Antibody variants against an integrase SAM-like N-terminal domain-containing protein

The target is an integrase SAM-like N-terminal domain-containing protein from Lentilactobacillus.

Target sequence: MDPINEPATIQRAKQFLKDYRQWQLRKHSFSKWLNQPDTEMPQTAKQADFECQLRLRTLAAMREIDQPTALLADLLTDRYIHHLTIPQTVADLSTKYHQGYLAERTVNRYQNRALLIFAYACPRILLVK

Starting antibody Fv, with VH and VL each numbered sequentially: VH: QVQLVQSGAEVKKPGASVKVSCKASGYTLDNPIMHWVRQAPGQGLEWMGYIIELDGSIKYHQNFKDRVTMTRDTSISTAYMELSRLRSDDTAVYYCARDPDTSGGGIGMGYWGQGTTVTVSS VL: DIVMSQSPSSLSASVGDRVTITCKSSQSLYDSDDEKNYLAWYQQKPGKSPKLLIYWASKLHSGVPDRFSGSGSGTDFTLTISSLQPEDFATYYCQQNYDDYTFGQGTKLEIK

This is the structural model for those sequences.
Amino acid sequence: MDPINEPATIQRAKQFLKDYRQWQLRKHSFSKWLNQPDTEMPQTAKQADFECQLRLRTLAAMREIDQPTALLADLLTDRYIHHLTIPQTVADLSTKYHQGYLAERTVNRYQNRALLIFAYACPRILLVK
Amino acid sequence: QVQLVQSGAEVKKPGASVKVSCKASGYTLDNPIMHWVRQAPGQGLEWMGYIIELDGSIKYHQNFKDRVTMTRDTSISTAYMELSRLRSDDTAVYYCARDPDTSGGGIGMGYWGQGTTVTVSS
Amino acid sequence: DIVMSQSPSSLSASVGDRVTITCKSSQSLYDSDDEKNYLAWYQQKPGKSPKLLIYWASKLHSGVPDRFSGSGSGTDFTLTISSLQPEDFATYYCQQNYDDYTFGQGTKLEIK
Repeated sequence: MDPINEPATIQRAKQFLKDYRQWQLRKHSFSKWLNQPDTEMPQTAKQADFECQLRLRTLAAMREIDQPTALLADLLTDRYIHHLTIPQTVADLSTKYHQGYLAERTVNRYQNRALLIFAYACPRILLVK
Repeated sequence: QVQLVQSGAEVKKPGASVKVSCKASGYTLDNPIMHWVRQAPGQGLEWMGYIIELDGSIKYHQNFKDRVTMTRDTSISTAYMELSRLRSDDTAVYYCARDPDTSGGGIGMGYWGQGTTVTVSS
Repeated sequence: DIVMSQSPSSLSASVGDRVTITCKSSQSLYDSDDEKNYLAWYQQKPGKSPKLLIYWASKLHSGVPDRFSGSGSGTDFTLTISSLQPEDFATYYCQQNYDDYTFGQGTKLEIK
């Protein structure tokens, strides 16, 4: 059995989540199609919506596992969906989970762990061997 | 194309509360960050906090955290900022502001409301 | 708390001049994971809402004339107007959006 290449898996998952913004923009560019009652949504808009939902639903699935994994899903949401900086993410997670002060270094370590778990949870193949 | 329209001017007495509304119109992305910023007469800009419309997550500036409440009603695309226990030095123009739609977040305040003047006087 | 200091606090200039405004932060605004400096510049005219000019230190916001440019990294940032126009007389603010959202005190640009 070939072991998972964790660094490569983390980078693939990170890029996959970073791509959320591009899919949002593409979905937005087709907004006039969505406002016409008899116009079928173009295939490219359906693809963009699917790509957005794939990422959001994977994060939702992580939240359903347990509270430590829910924290990791919220970290990825803050960083890659809301585009919060690391200090802003520290503040949000500290508030949401009643944690004392979280160091930025701790959030960086949690980010890598979160990306690995995301890669295992995602229906898209993100694991690298 | 996003337009932010705020509620009208308010005159309040010290000790009262004020609630300012900010309605977004036009197309918006699922995850906008809505900021609240105030500007006292002749002064600079002061960030009060934000709310994330998708999940209601908030961050308040330390100076306001005990007196400010930020909420939203996604069904009508409206954000609210309520400031309680008003003092005369809360007299200011209050702005809502958000990231441009094309960013999805993280760049700052590309769209601004017209401002709501709140005057606190005896 | 990240403190933002602008220089100068006011400036007089003529149409056509090259204008430079500086902004210093009390700590670095660079995030190595995102590879971005979280620094924005705004223009505000009397009685009007602020207008975003520059984000991520150097990226021009949509609709902003290319005579505006931003540069700098870490703690030292500069807004440059290459050839001043009559409509550019306003107050300019830098803002960090790395940890909270802190504005500089403003630089008032006046006609000479």

However plausible they look, the structures and binding effects described here are computed, not measured.

Variant 1. Replacing VH Ser57 with Tyr and VL Tyr101 with Gln is expected to reduce affinity greatly. In the starting design, VH Ser57 in CDR-H2 hydrogen-bonds to target Lys96, while VL Tyr101 in CDR-L3 lies against target Gln88 and hydrogen-bonds to it. The variant cannot be placed reliably on the target, so neither replacement can be singled out. The starting design stays.

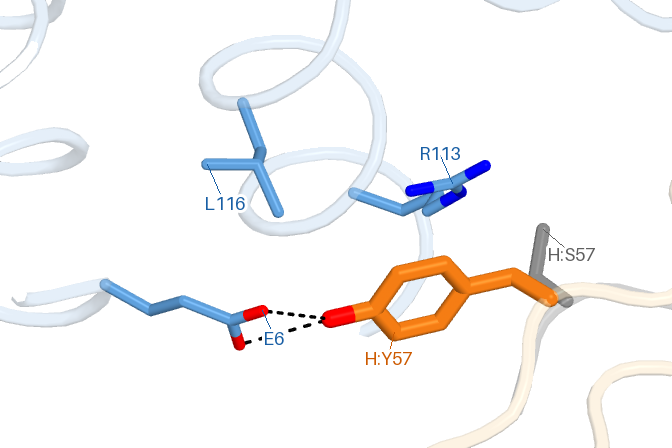
VH Ser57 to Tyr with target Glu6, Arg113 and Leu116, the old binder overlaid on the new pose; the old side chain is gray, the new one orange and the target residues blue. These views use one predicted model apiece and draw its polar contacts as dashes; some don't hold up in repeat predictions, and the text doesn't count them.

Variant 2. With VH Gly106 to Asn and VL Asp99 to Arg, predicted binding is stronger. The CDR-H3 glycine only grazes target His83, whereas asparagine rests against it and hydrogen-bonds to its backbone and to target Gln88. In CDR-L3, arginine keeps the aspartate's packing against target Pro87 and adds a salt bridge to target Glu104. Either gain could outweigh the loss of VL Asp33's salt bridge to target Lys14. Both replacements are carried forward.

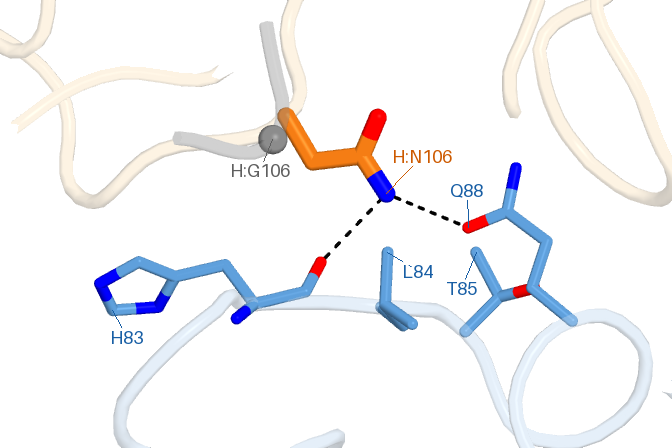
VH Gly106 to Asn, with target His83, Leu84, Thr85 and Gln88.

Variant 3. VH Tyr50 to His leaves predicted binding about level with the best design so far. The CDR-H2 tyrosine brushes target Leu84, and the smaller histidine makes no lasting contact, suggesting that this touch matters little. VL Asp33 regains its salt bridge to target Lys14 without a net benefit. Tyrosine stays.

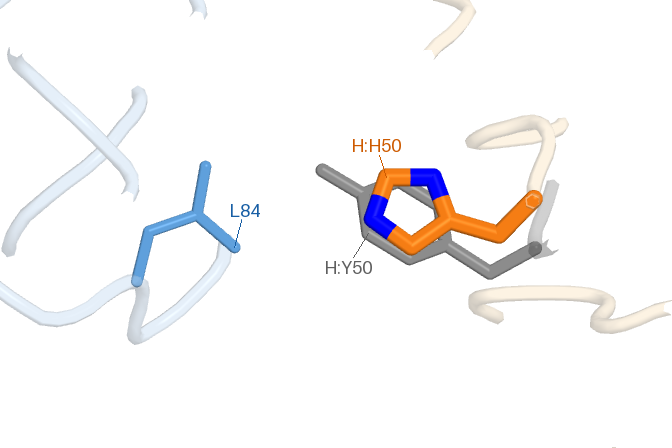
VH Tyr50 to His, with target Leu84.

Variant 4. The combination of VH Asp30 to Tyr and VL Asp100 to His is predicted to be harmless but no help. In CDR-H1, the aspartate's hydrogen bond to target His28 gives way to faint contact with target Tyr20 and Gln24. VL position 100, in CDR-L3, skims target Gln88 either way. Elsewhere, VH Asn31 gains a hydrogen bond to target His82 and VL Asp33 pairs with target Lys14, but VL Tyr101 loses its hydrogen bond to target Gln88. These shifts may cancel, and neither replacement is kept.

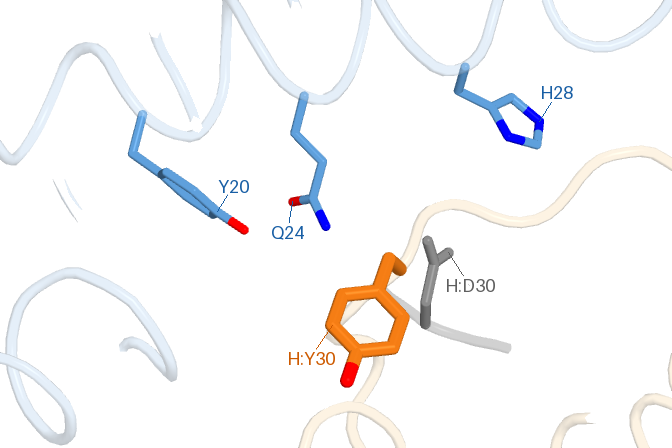
VH Asp30 to Tyr, with target Tyr20, Gln24 and His28.

Variant 5. VH Tyr27 to Trp with VH Asn31 to Tyr, both in CDR-H1, comes out about even in the prediction. The larger tryptophan turns a slight touch on target His28 into packing against target Leu25 and His28. However, VH position 31 trades its hydrogen bond to target Gln24 for glancing contacts with target Tyr20, Gln24 and Leu56, and VH Asp55 loses its hydrogen bond to target His82. Added packing may merely offset lost polar contacts. The pair is dropped.

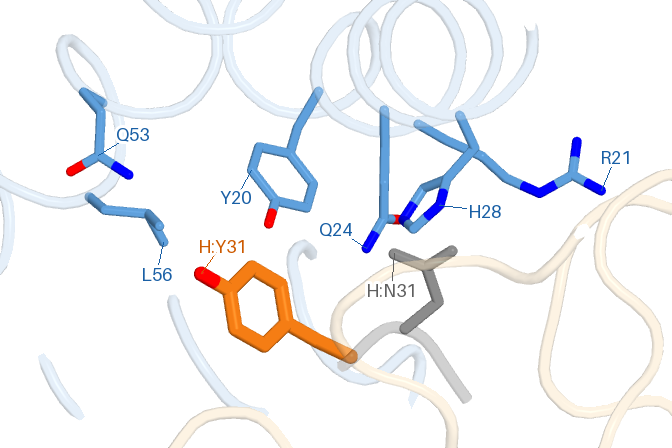
VH Asn31 to Tyr, with target Tyr20, Arg21, Gln24, His28, Gln53 and Leu56.

Variant 6. VH Ile33 to Tyr plus VH Leu54 to Lys gives a far poorer predicted binder. The CDR-H1 isoleucine lightly touches target His82 and Leu84, and the CDR-H2 leucine grazes target Leu56 and Ile81. No dependable pose emerges for the variant. Extra bulk or charge may fit badly beside this largely nonpolar patch, but there are no new contacts to confirm that. Both replacements are discarded.

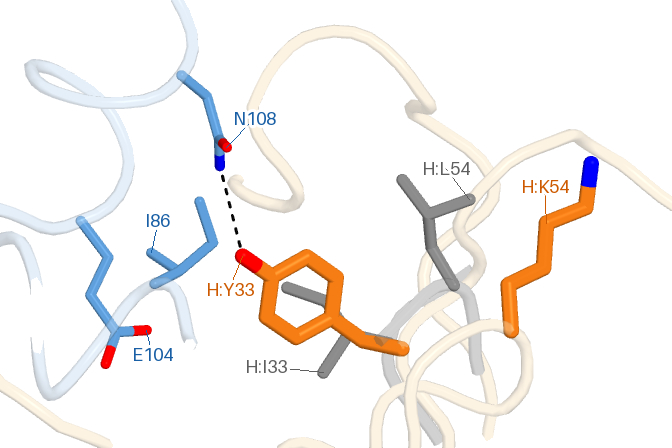
VH Leu54 to Lys and VH Ile33 to Tyr, the old binder overlaid on the new pose, with target Ile86, Glu104 and Asn108.

Variant 7. VH Thr28 to Tyr is expected to leave affinity essentially unchanged. The CDR-H1 threonine hydrogen-bonds to target His28, which tyrosine only brushes, so that bond appears dispensable. Threonine is retained.

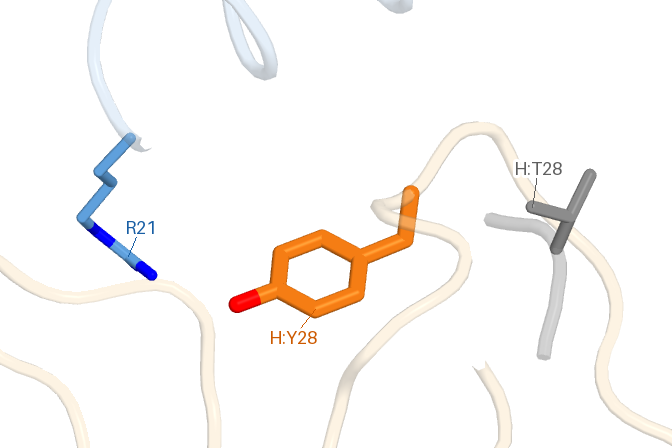
VH Thr28 to Tyr, the old binder overlaid on the new pose, with target Arg21.

Variant 8. VH Asn31 to Glu is expected to enhance affinity. This CDR-H1 position exchanges a hydrogen bond to target Gln24 for a salt bridge to target Arg21. Glutamate's longer reach and negative charge probably suit the arginine in a way that neither asparagine nor the tyrosine of variant 5 does. The replacement joins the best design so far.

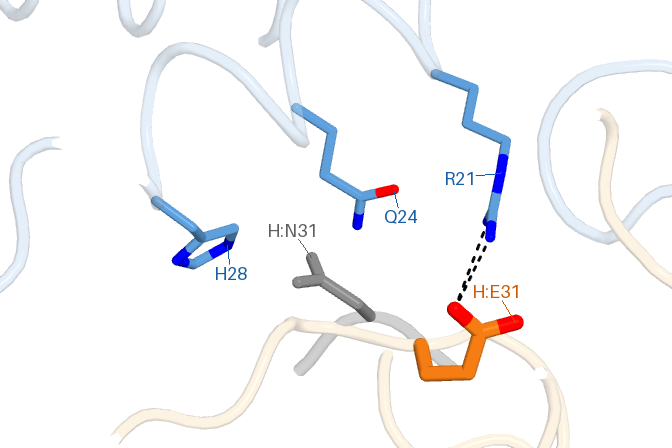
VH Asn31 to Glu, with target Arg21, Gln24 and His28.

Variant 9. After VH Asn106 to Thr and VL Arg99 to Lys, predicted binding is much weaker. Threonine scarcely reaches target His83 and lacks the asparagine's hydrogen bonds to that residue's backbone and to target Gln88. Lysine still lies against target Pro87 but, despite its charge, forms no salt bridge to target Glu104. Side-chain geometry seems to matter beyond polarity or charge, although each position's share is unknown. Neither replacement is kept.

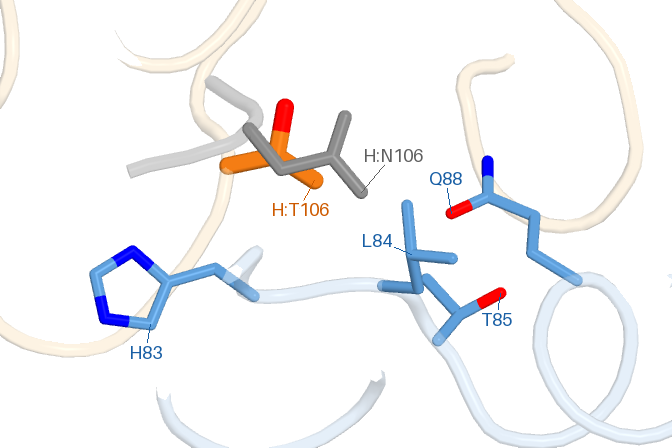
VH Asn106 to Thr, with target His83, Leu84, Thr85 and Gln88.

Variant 10. VH Leu29 to Tyr together with VH Asp55 to His is predicted to be neutral. In CDR-H1, packing shifts from target Leu25 and His28 to target Gln24 and His28. In CDR-H2, the aspartate's hydrogen bond to target His82 gives way to a histidine that leans on target Arg63 and hydrogen-bonds to it. VH Ser57 also gains a hydrogen bond to target Lys96. The new contacts seem worth about as much as the old, and the variant is set aside.

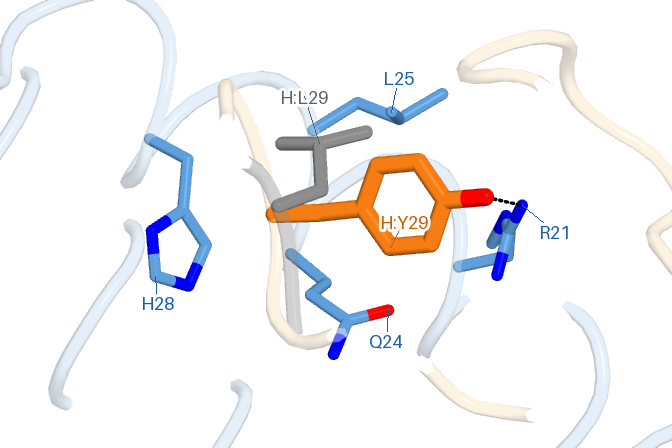
VH Leu29 to Tyr, with target Arg21, Gln24, Leu25 and His28.

Variant 11. VL Asp31 to Leu comes out behind in the prediction. The CDR-L1 aspartate skims target Ile86 and Pro87, whereas leucine settles against target Thr85 and Ile86, and VL Asp33 also gains packing on that isoleucine. However, VL Asp34 loses its salt bridge to target Arg79, and VL Tyr98 its packing against target Thr85. These losses probably outweigh the nonpolar gain. Aspartate stays.

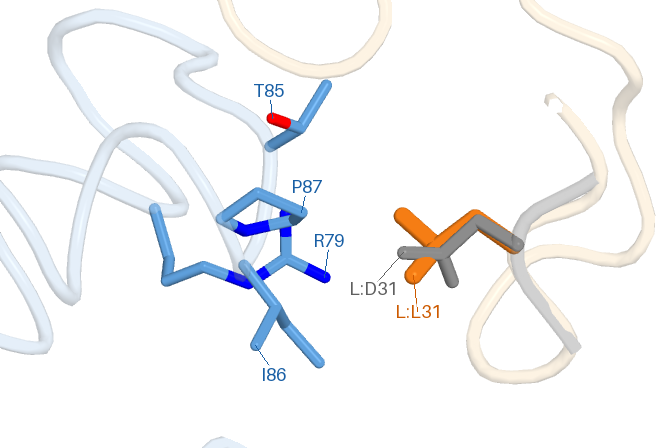
VL Asp31 to Leu, with target Arg79, Thr85, Ile86 and Pro87.

Variant 12. Pairing VH Ile33 to Thr with VL Arg99 to Asp is predicted to be harmful. Threonine gives up the isoleucine's light contact with target His82 and Leu84. Aspartate preserves the packing against target Pro87 but cannot form a salt bridge with the likewise negative target Glu104. That loss fits variants 2 and 9, though the VH replacement may contribute too. Neither is adopted.

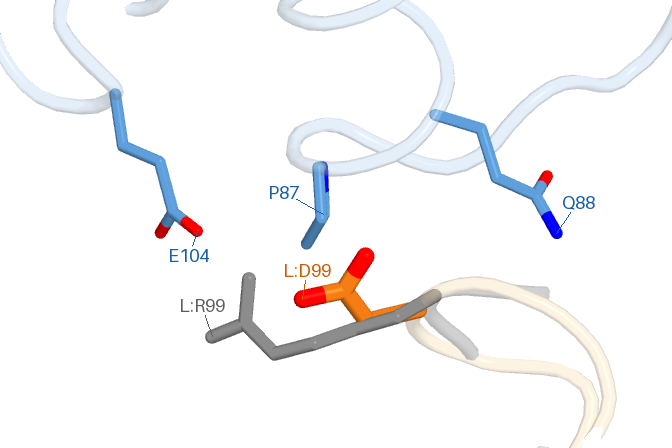
VL Arg99 to Asp, with target Pro87, Gln88 and Glu104.

Variant 13. VH Ser57 to Lys yields a better predicted binder. In the best design so far, this serine has no persistent partner. Lysine forms salt bridges to target Asp78 and Asp92 and packs against target His82 and Asp92. A long chain with a positive tip apparently reaches an acidic patch that serine leaves unused. It is carried forward.

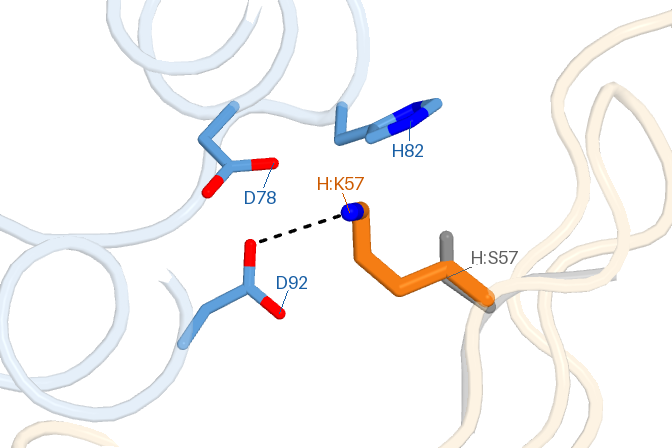
VH Ser57 to Lys, with target Asp78, His82 and Asp92.

Variant 14. With VH Asp101 to Ala and VL Tyr98 to Arg, predicted binding hardly moves. VH position 101 in CDR-H3 keeps its hydrogen bond to target Arg21, as does VL position 98 in CDR-L3 to target Thr85. These bonds use the binder's backbone, which may explain the tolerance. The new arginine retains packing against target Pro87, loses it against target Thr85, and forms a salt bridge to target Glu104, already a partner of VL Arg99. The pair is not kept.

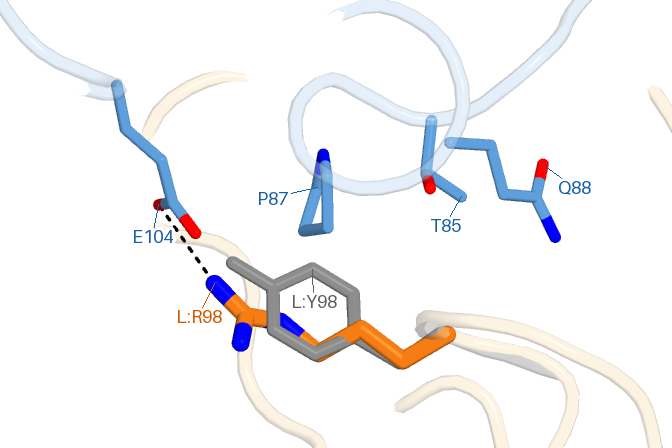
VL Tyr98 to Arg, with target Thr85, Pro87, Gln88 and Glu104.

Variant 15. VH Ile107 to Ala with VL Asp31 to Leu comes out ahead in the prediction. Neither residue at VH position 107, in CDR-H3, holds a steady target contact, but nearby VH Thr102 gains a backbone hydrogen bond to target Arg21. VL Asp31 here rests on target Ile86 and hydrogen-bonds to its backbone, while leucine packs against target Thr85 and Ile86. VL Tyr98 again loses packing against target Thr85, but unlike in variant 11, VL Asp34 keeps its salt bridge to target Arg79. The alanine, or the VH Lys57 now present, may let leucine fit differently, though the contacts do not show how. Both replacements are kept.

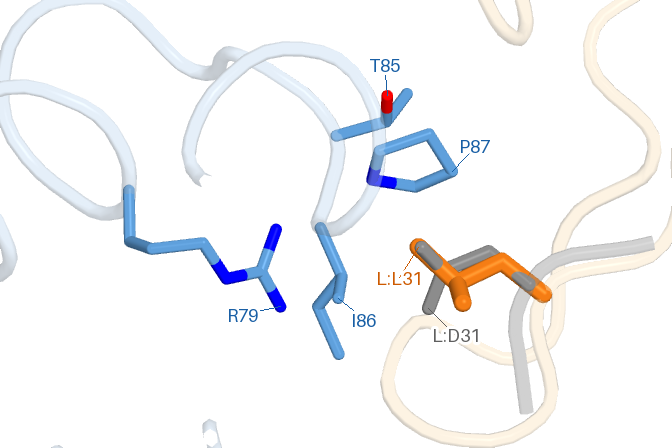
VL Asp31 to Leu, with target Arg79, Thr85, Ile86 and Pro87.

Variant 15 is the best design overall and a far better predicted binder than the start. It carries VH Asn31 to Glu, Ser57 to Lys, Gly106 to Asn and Ile107 to Ala, with VL Asp31 to Leu and Asp99 to Arg.

Final sequence: VH: QVQLVQSGAEVKKPGASVKVSCKASGYTLDEPIMHWVRQAPGQGLEWMGYIIELDGKIKYHQNFKDRVTMTRDTSISTAYMELSRLRSDDTAVYYCARDPDTSGGNAGMGYWGQGTTVTVSS VL: DIVMSQSPSSLSASVGDRVTITCKSSQSLYLSDDEKNYLAWYQQKPGKSPKLLIYWASKLHSGVPDRFSGSGSGTDFTLTISSLQPEDFATYYCQQNYRDYTFGQGTKLEIK

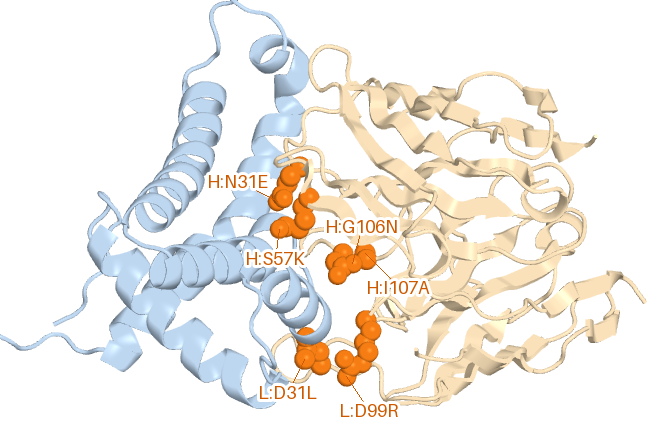
The whole final complex, with the target pale blue, the binder pale orange and the side chains that differ from the start as orange spheres.

Against this target, the predictions favor a binder that grips the stretch from target His82 to Gln88 and matches the charges around it. Single replacements support lysine at VH 57, for target Asp78 and Asp92, and glutamate at VH 31, although its salt bridge to target Arg21 is not evident in the final model. Asparagine at VH 106, for target His83 and Gln88, and arginine at VL 99, for target Pro87 and Glu104, are supported jointly. The final interface also uses nonpolar VH Ile52 and Leu54 against target His82, acidic VL Asp34 opposite target Arg79, and VL Tyr101 hydrogen-bonded to target Gln88. Leucine at VL 31 is favored only in the design that also has VH Ala107 and Lys57.

The predictions disfavor VH Thr106 with VL Lys99, VH Thr33 with VL Asp99, VH Tyr57 with VL Gln101, and VH Tyr33 with VH Lys54. They show no net gain from the variants placing larger aromatic side chains at VH positions 27 to 31.